Side-chain substitutions in a minibinder for a hybrid sensory kinase

The target is the hybrid sensory kinase in a two-component regulatory system with RcsB and YojN, from Archaea.

Target sequence: MLAGLDLNILLAEDNPINRKIALIALKKLGLKADTAENGQEVLVAMEEHHYDLVLMDIQMPEMDGIEATKNIRKRWSRGPKIIVITSIEAEMCRDLCYDAGADDYLNKPVKTDELGAAIERNMCDIGLHSAANAQALYV

Starting binder sequence: SSNSSGESDEDVEEMARILRAIDDLDILLEVLKELEEDLREDGNDPNLRRVIEALREILEERMRERQQ

In silico complex, binder last:
Amino acid sequence: MLAGLDLNILLAEDNPINRKIALIALKKLGLKADTAENGQEVLVAMEEHHYDLVLMDIQMPEMDGIEATKNIRKRWSRGPKIIVITSIEAEMCRDLCYDAGADDYLNKPVKTDELGAAIERNMCDIGLHSAANAQALYV
Amino acid sequence: SSNSSGESDEDVEEMARILRAIDDLDILLEVLKELEEDLREDGNDPNLRRVIEALREILEERMRERQQ
């Protein structure tokens, strides 16, 4: 299902090893992502490009993933799907991310099948908007 | 990138800890391939060498465990 889809994905992860692991998992699914290393870089990237999906680490320096999620939801009415990826011990932070507007949650380390499943269950709305609504942010 | 800024012994230990948590040998092997490519391109990052060494030890341990 995911292979061959033209999804614009942004991966927000400051740790270079976690970033490589996530990019490898995406590649196994036939997907690519741009990267950001903190919440501020996420916001800059979204000002410059359209994204269907943001994979958001909670534990980033400067602006964390919770605050980045809140800012995305304030600034973009038809913003991306946001899947939080973080350490299993961040259970309380997971609840805060859902309250901030996250659509889904995955635990680190990122596993290819779990990542694929999370993207697929969020893809219904993405698929309806990806080709026809690449410029939906002009609303 | 081969030139990770702000690296310390703690950064290398954290990266090794992340790698030890990965069960999928194919992912670990692909990470090793990418880190070795990074090292070949810039060659100057001693912390990258240390992470690669740690990853090779992890892989060696996993191979021994599978033979048992």

All structures and binding effects described here are computed predictions, not measurements.

The first variant is A21→S + E30→L. Binder A21, in helix 1, grazes target P109, while E30, in helix 2, rests against target I24. Predicted affinity is lower than for the starting design, which remains the current lead. S21 packs on P109 and L30 on I24, but binder I27 leaves target I21, and losing this nonpolar contact may account for the decline.

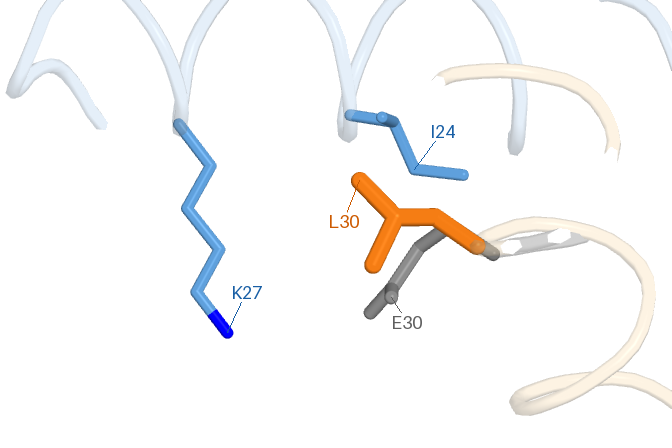
E30→L beside target I24 and K27, with the old side chain gray, the new one orange and target residues blue. Throughout, dashed lines are the polar contacts of just the one model drawn; a bond that most other predictions lack is treated as absent in the text.

I18→S + D38→Y alters a helix 1 residue lying against target I17 and N18 and a helix 2 residue salt-bridged to target K20. The pair is expected to reduce affinity sharply, and no reliable binding pose emerges. Serine offers little nonpolar surface and tyrosine lacks the negative charge, so either could be responsible.

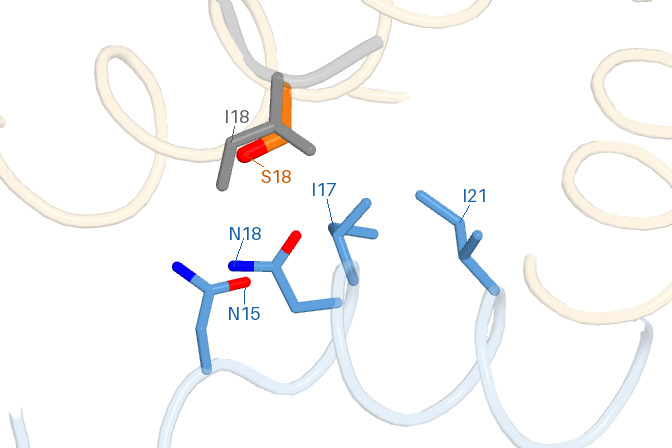
I18→S overlaid on the current lead's pose, near target N15, I17, N18 and I21.

In I18→L + E30→L, leucines replace the binder residues touching target I17 and N18 and target I24, respectively. Predicted affinity is much lower, and the binder's placement is uncertain. L30 allowed a defined complex earlier, so suspicion falls on L18, which keeps isoleucine's volume but branches differently.

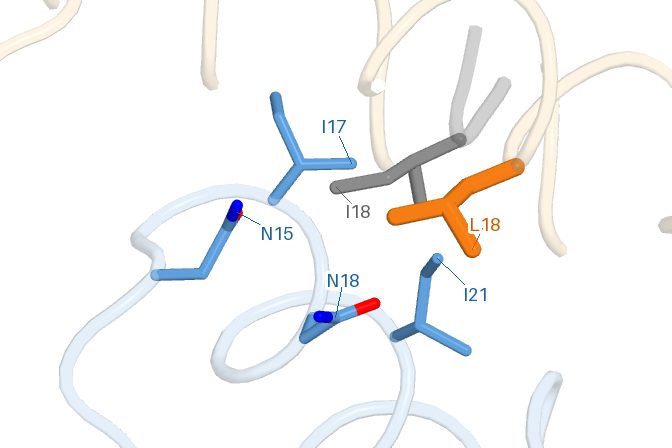
I18→L among target N15, I17, N18 and I21.

I22→M + D38→F changes a binder loop residue that contacts target I21 and P109, along with the acidic partner of target K20. This is expected to hurt considerably. The model cannot place the binder with confidence, perhaps because phenylalanine cannot form the salt bridge, or because flexible methionine fills the nonpolar patch less well.

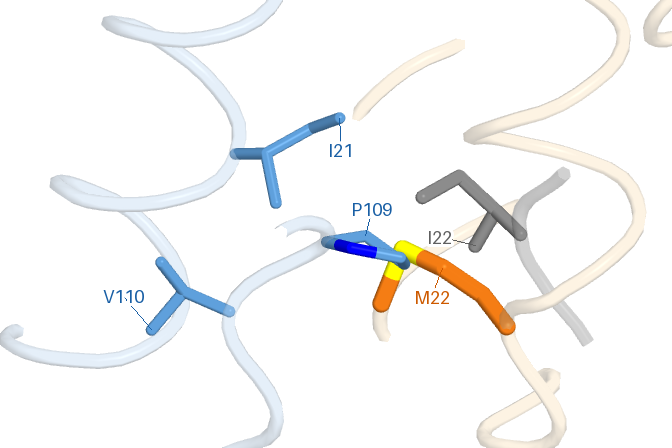
I22→M with target I21, P109 and V110.

L35→V + D38→E involves neighbors on helix 2, where L35 lies against target I17 and K20 and D38 pairs with K20. The variant is expected to reduce affinity. E38 keeps the salt bridge and binder V31 gains contact with K20, but V35 touches only K20, and binder I18 also leaves I17. Poorer coverage of I17 is a plausible cause.

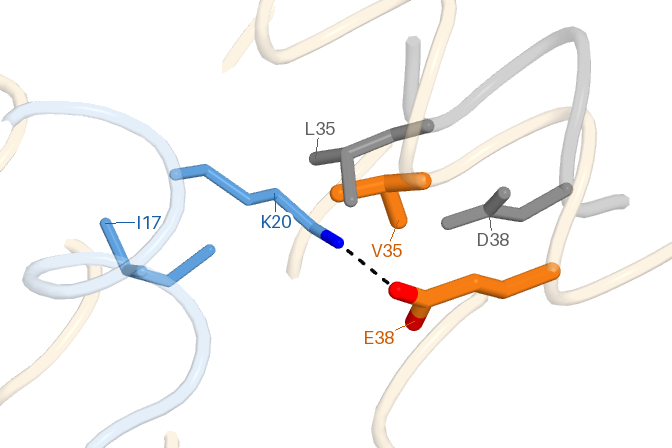
L35→V + D38→E next to target I17 and K20.

A21→I + I27→Q replaces the alanine skimming target P109 and the helix 2 isoleucine resting on target I21. Predicted affinity is lower. The new isoleucine packs against P109, while Q27 hydrogen-bonds to the backbone of target V110. That bond may be poor compensation for the nonpolar contact given up.

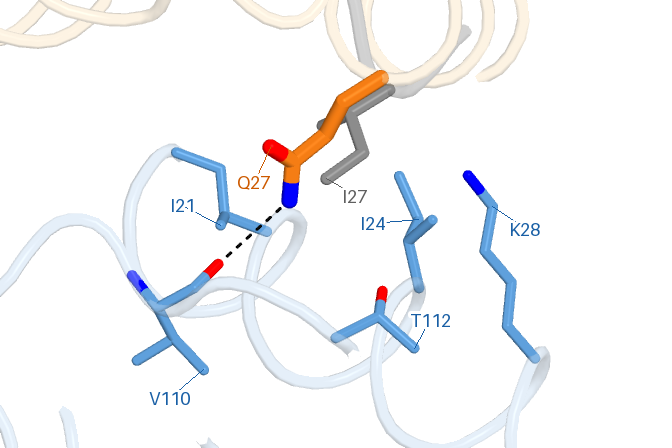
I27→Q amid target I21, I24, K28, V110 and T112.

In M15→N + E34→Q, the helix 1 methionine starts out against target P16 and I17, and the helix 2 glutamate bridges to target K20 and touches I24. The pair is expected to enhance affinity greatly and becomes the current lead. Binder N15 hydrogen-bonds to the target's own N15 and still contacts I17, Q34 packs on K20 without a salt bridge, and binder I18 releases I17. The new hydrogen bond may fix helix 1 in place, and D38 may suffice as the charge partner of K20, but neither substitution can be credited alone.

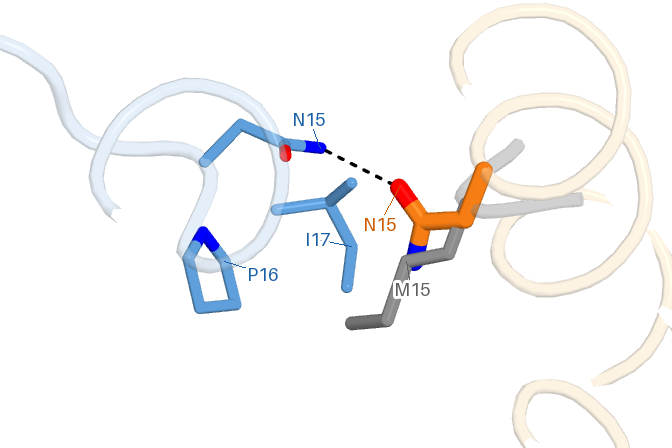
M15→N beside target N15, P16 and I17.

E14→L + Q34→W alters a helix 1 residue with no lasting target contact and the glutamine lying on target K20. It is expected to hurt. L14 only brushes target N15, W34 stays on K20, and binder I27 loses target I24. The bulky ring may shift helix 2 slightly.

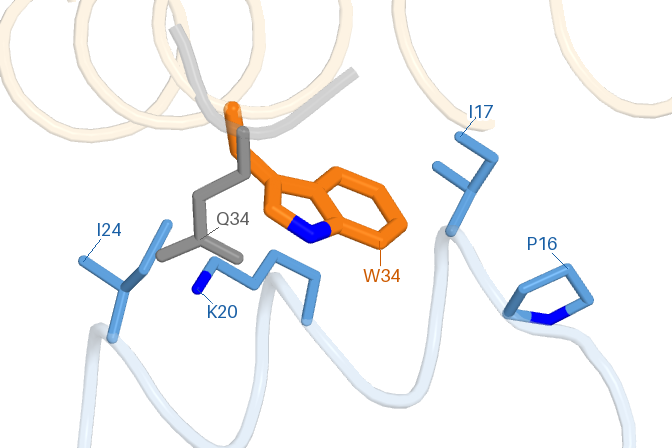
Q34→W with target P16, I17, K20 and I24.

I18→L + D24→N changes the binder residue against target N18 and the loop aspartate paired with target K28. Predicted affinity falls steeply. L18 makes only glancing contact with target N15, N18 and P109, and N24 finds no stable partner. Binder D26 loses its bridge to K28 too, so looser packing and lost charge pairing probably both matter.

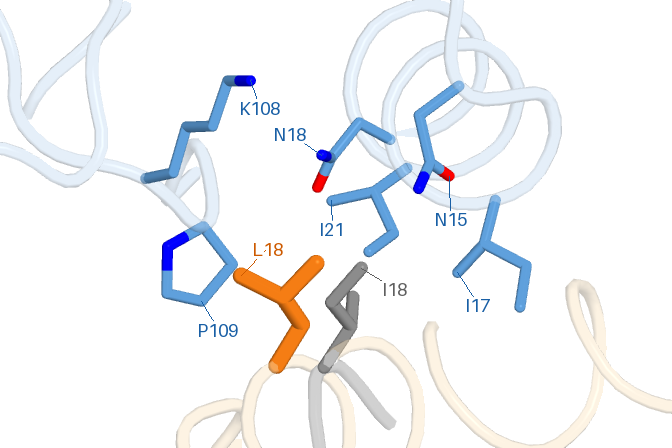
I18→L near target N15, I17, N18, I21, K108 and P109.

D24→Q + Q34→Y replaces that same partner of target K28 and the residue on target K20. A large reduction in affinity is expected. Q24 merely skims target V110, K111 and T112, while Y34 contacts K20 and I24, and binder V31 settles on I24. The added packing apparently cannot offset the missing salt bridge.

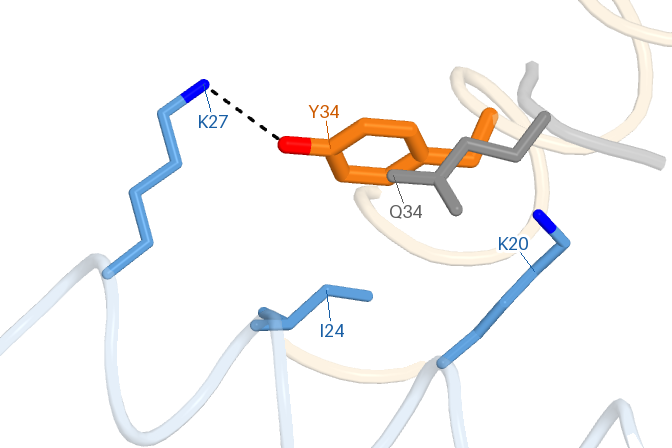
Q34→Y alongside target K20, I24 and K27.

E30→R + V31→A acts on helix 2, where E30 contacts target I24 and V31 lightly touches target K20, I21 and I24. Predicted affinity is far lower. R30 remains on I24 and A31 still grazes I21 and I24, so the contacts explain little. Repulsion between arginine and the nearby target lysines is one possibility.

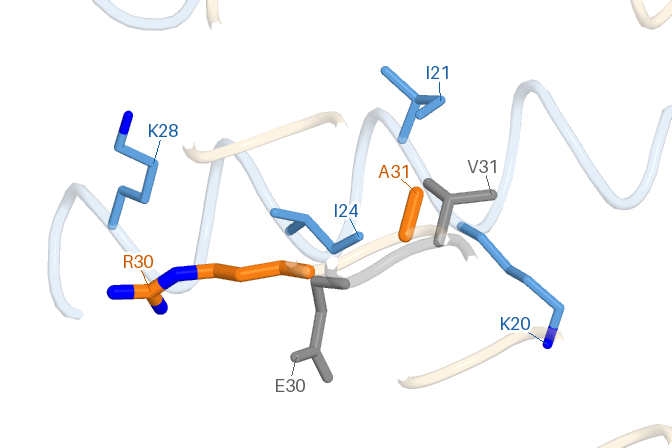
E30→R + V31→A facing target K20, I21, I24 and K28.

E14→H + D24→E changes a glutamate without a steady target partner and the aspartate bridging to target K28. This variant is expected to help, and it becomes the current lead, retaining N15 and Q34. H14 just brushes target N15. E24 keeps the K28 bridge, packs against target T112 and hydrogen-bonds to both its backbone and its side chain. Binder D23 gains a salt bridge to target K111, although binder I22 leaves P109. Glutamate's extra reach is the likeliest benefit, though a contribution from H14 cannot be excluded.

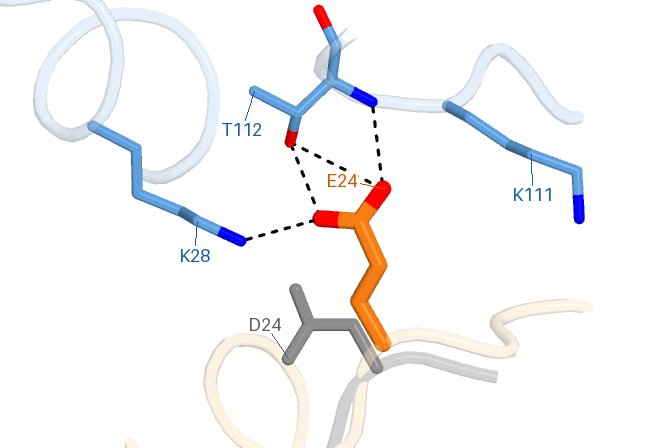
D24→E with target K28, K111 and T112.

N15→R + I27→Q replaces the binder asparagine that bonds to target N15 and touches I17, and the isoleucine now nestled among target I21, I24, A25 and K28. It is expected to hurt badly, leaving no dependable pose. Arginine may be too long to reproduce the hydrogen bond, and glutamine again brings polarity to a largely nonpolar site.

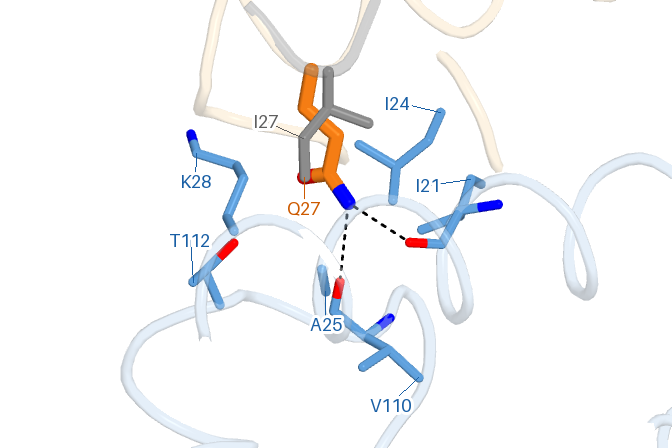
I27→Q among target I21, I24, A25, K28, V110 and T112.

With E24→Y + L35→H, the binder exchanges its link to target K28 and T112 and its leucine against target I17 and K20. Predicted affinity drops sharply, and the binding mode is unresolved. Tyrosine lacks the carboxylate and histidine is more polar than leucine, so both ends of the interface may suffer.

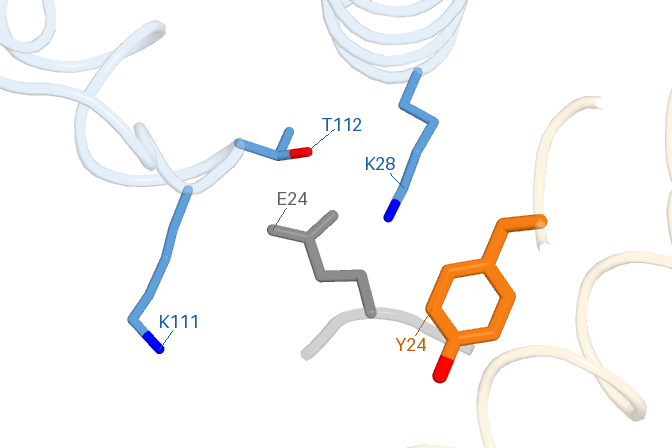
E24→Y superimposed on the current lead's pose, near target K28, K111 and T112.

I27→R + L35→M alters the helix 2 residues that cover target I21, I24, A25 and K28 and target I17 and K20, respectively. The pair is expected to reduce affinity greatly, and no trustworthy complex is obtained. Methionine is the milder change, whereas arginine would bring positive charge to a nonpolar patch beside K28.

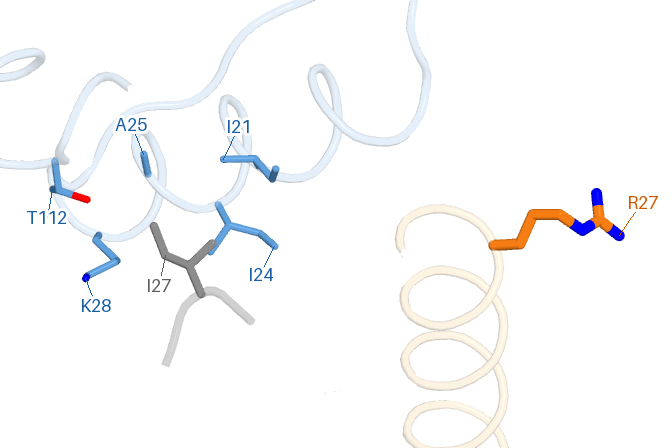
I27→R laid onto the current lead's pose, with target I21, I24, A25, K28 and T112.

E24→K + Q34→H changes the glutamate held by target K28 and T112 and the glutamine on target K20. Predicted affinity is much lower, with the binder's position in doubt. Reversing the charge near target K28 and K111 probably turns attraction into repulsion, while the role of H34 is unclear.

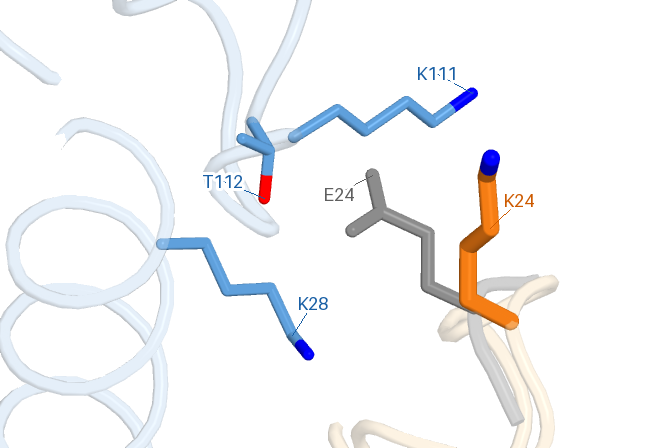
E24→K beside target K28, K111 and T112.

In A21→L + E24→L, leucines replace the alanine now packed on target P109 and the glutamate engaging target K28 and T112. This is expected to hurt severely and yields no convincing pose. L24 can supply neither the salt bridge nor the side-chain hydrogen bonds, and L21 may add crowding.

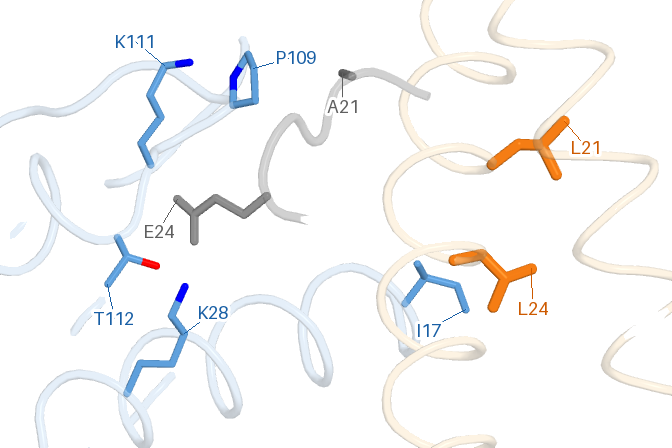
A21→L + E24→L overlaid on the current lead's pose, near target I17, K28, P109, K111 and T112.

L19→M + E30→K changes the helix 1 leucine on target I17 and the glutamate on target I24. Predicted affinity is far lower, and the complex is poorly defined. As with R30, positive charge may be unwelcome on this lysine-rich face, though M19 could also loosen the packing.

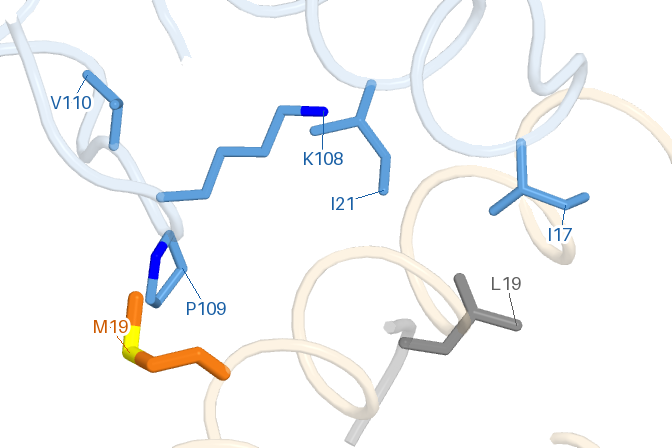
L19→M superimposed on the current lead's pose, with target I17, I21, K108, P109 and V110.

D26→L + V51→A replaces a helix 2 aspartate that packs against and bridges to target K28, and a helix 3 valine that grazes target I17. The variant is expected to reduce affinity markedly, with no secure placement of the binder. The loss of an acid could explain this, as could weaker packing between the binder's own helices.

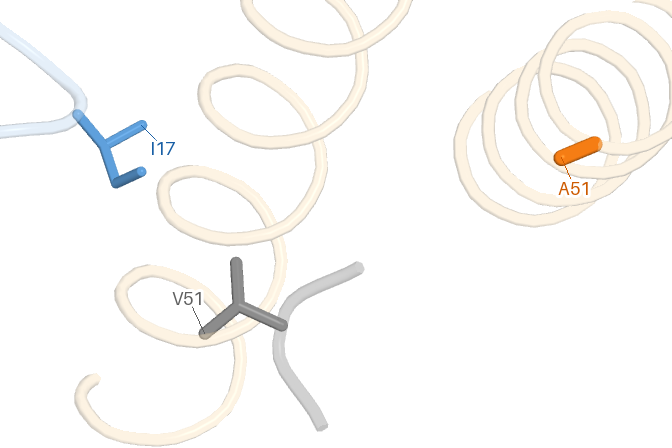
V51→A laid onto the current lead's pose, near target I17.

The best design overall carries E14→H + M15→N + D24→E + E34→Q. Its interface is confidently modelled, and its predicted affinity is much higher than that of the starting design.

Final binder sequence: SSNSSGESDEDVEHNARILRAIDELDILLEVLKQLEEDLREDGNDPNLRRVIEALREILEERMRERQQ

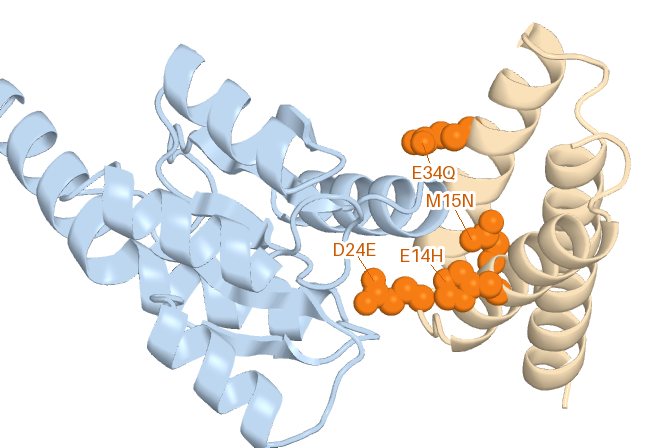
The final complex, with the target pale blue, the binder pale orange and side chains that differ from the start shown as orange spheres.

The predictions favor a binder that covers the target's nonpolar ridge of I17, I21 and I24 and meets the flanking lysines with acids. Binder I18, L19, I22, I27 and L35 supply aliphatic packing, with a small A21 against target P109. Binder D23 pairs with target K111, E24 and D26 with K28, and D38 with K20. Position 24 appears to suit glutamate best, since it keeps the charge and also reaches target T112. Neutral amides are favored together at binder positions 15 and 34, where asparagine hydrogen-bonds to target N15 and glutamine lies along K20.

The predictions disfavor removing the acids at binder positions 24, 26 and 38, introducing positive charge at 15, 24, 27 or 30, making 27 polar, and placing aromatic rings at 34. Even conservative exchanges at 18, 19, 22 and 35 appear only in variants with lower predicted affinity. Because every variant combines two substitutions, these preferences for individual positions remain inferences.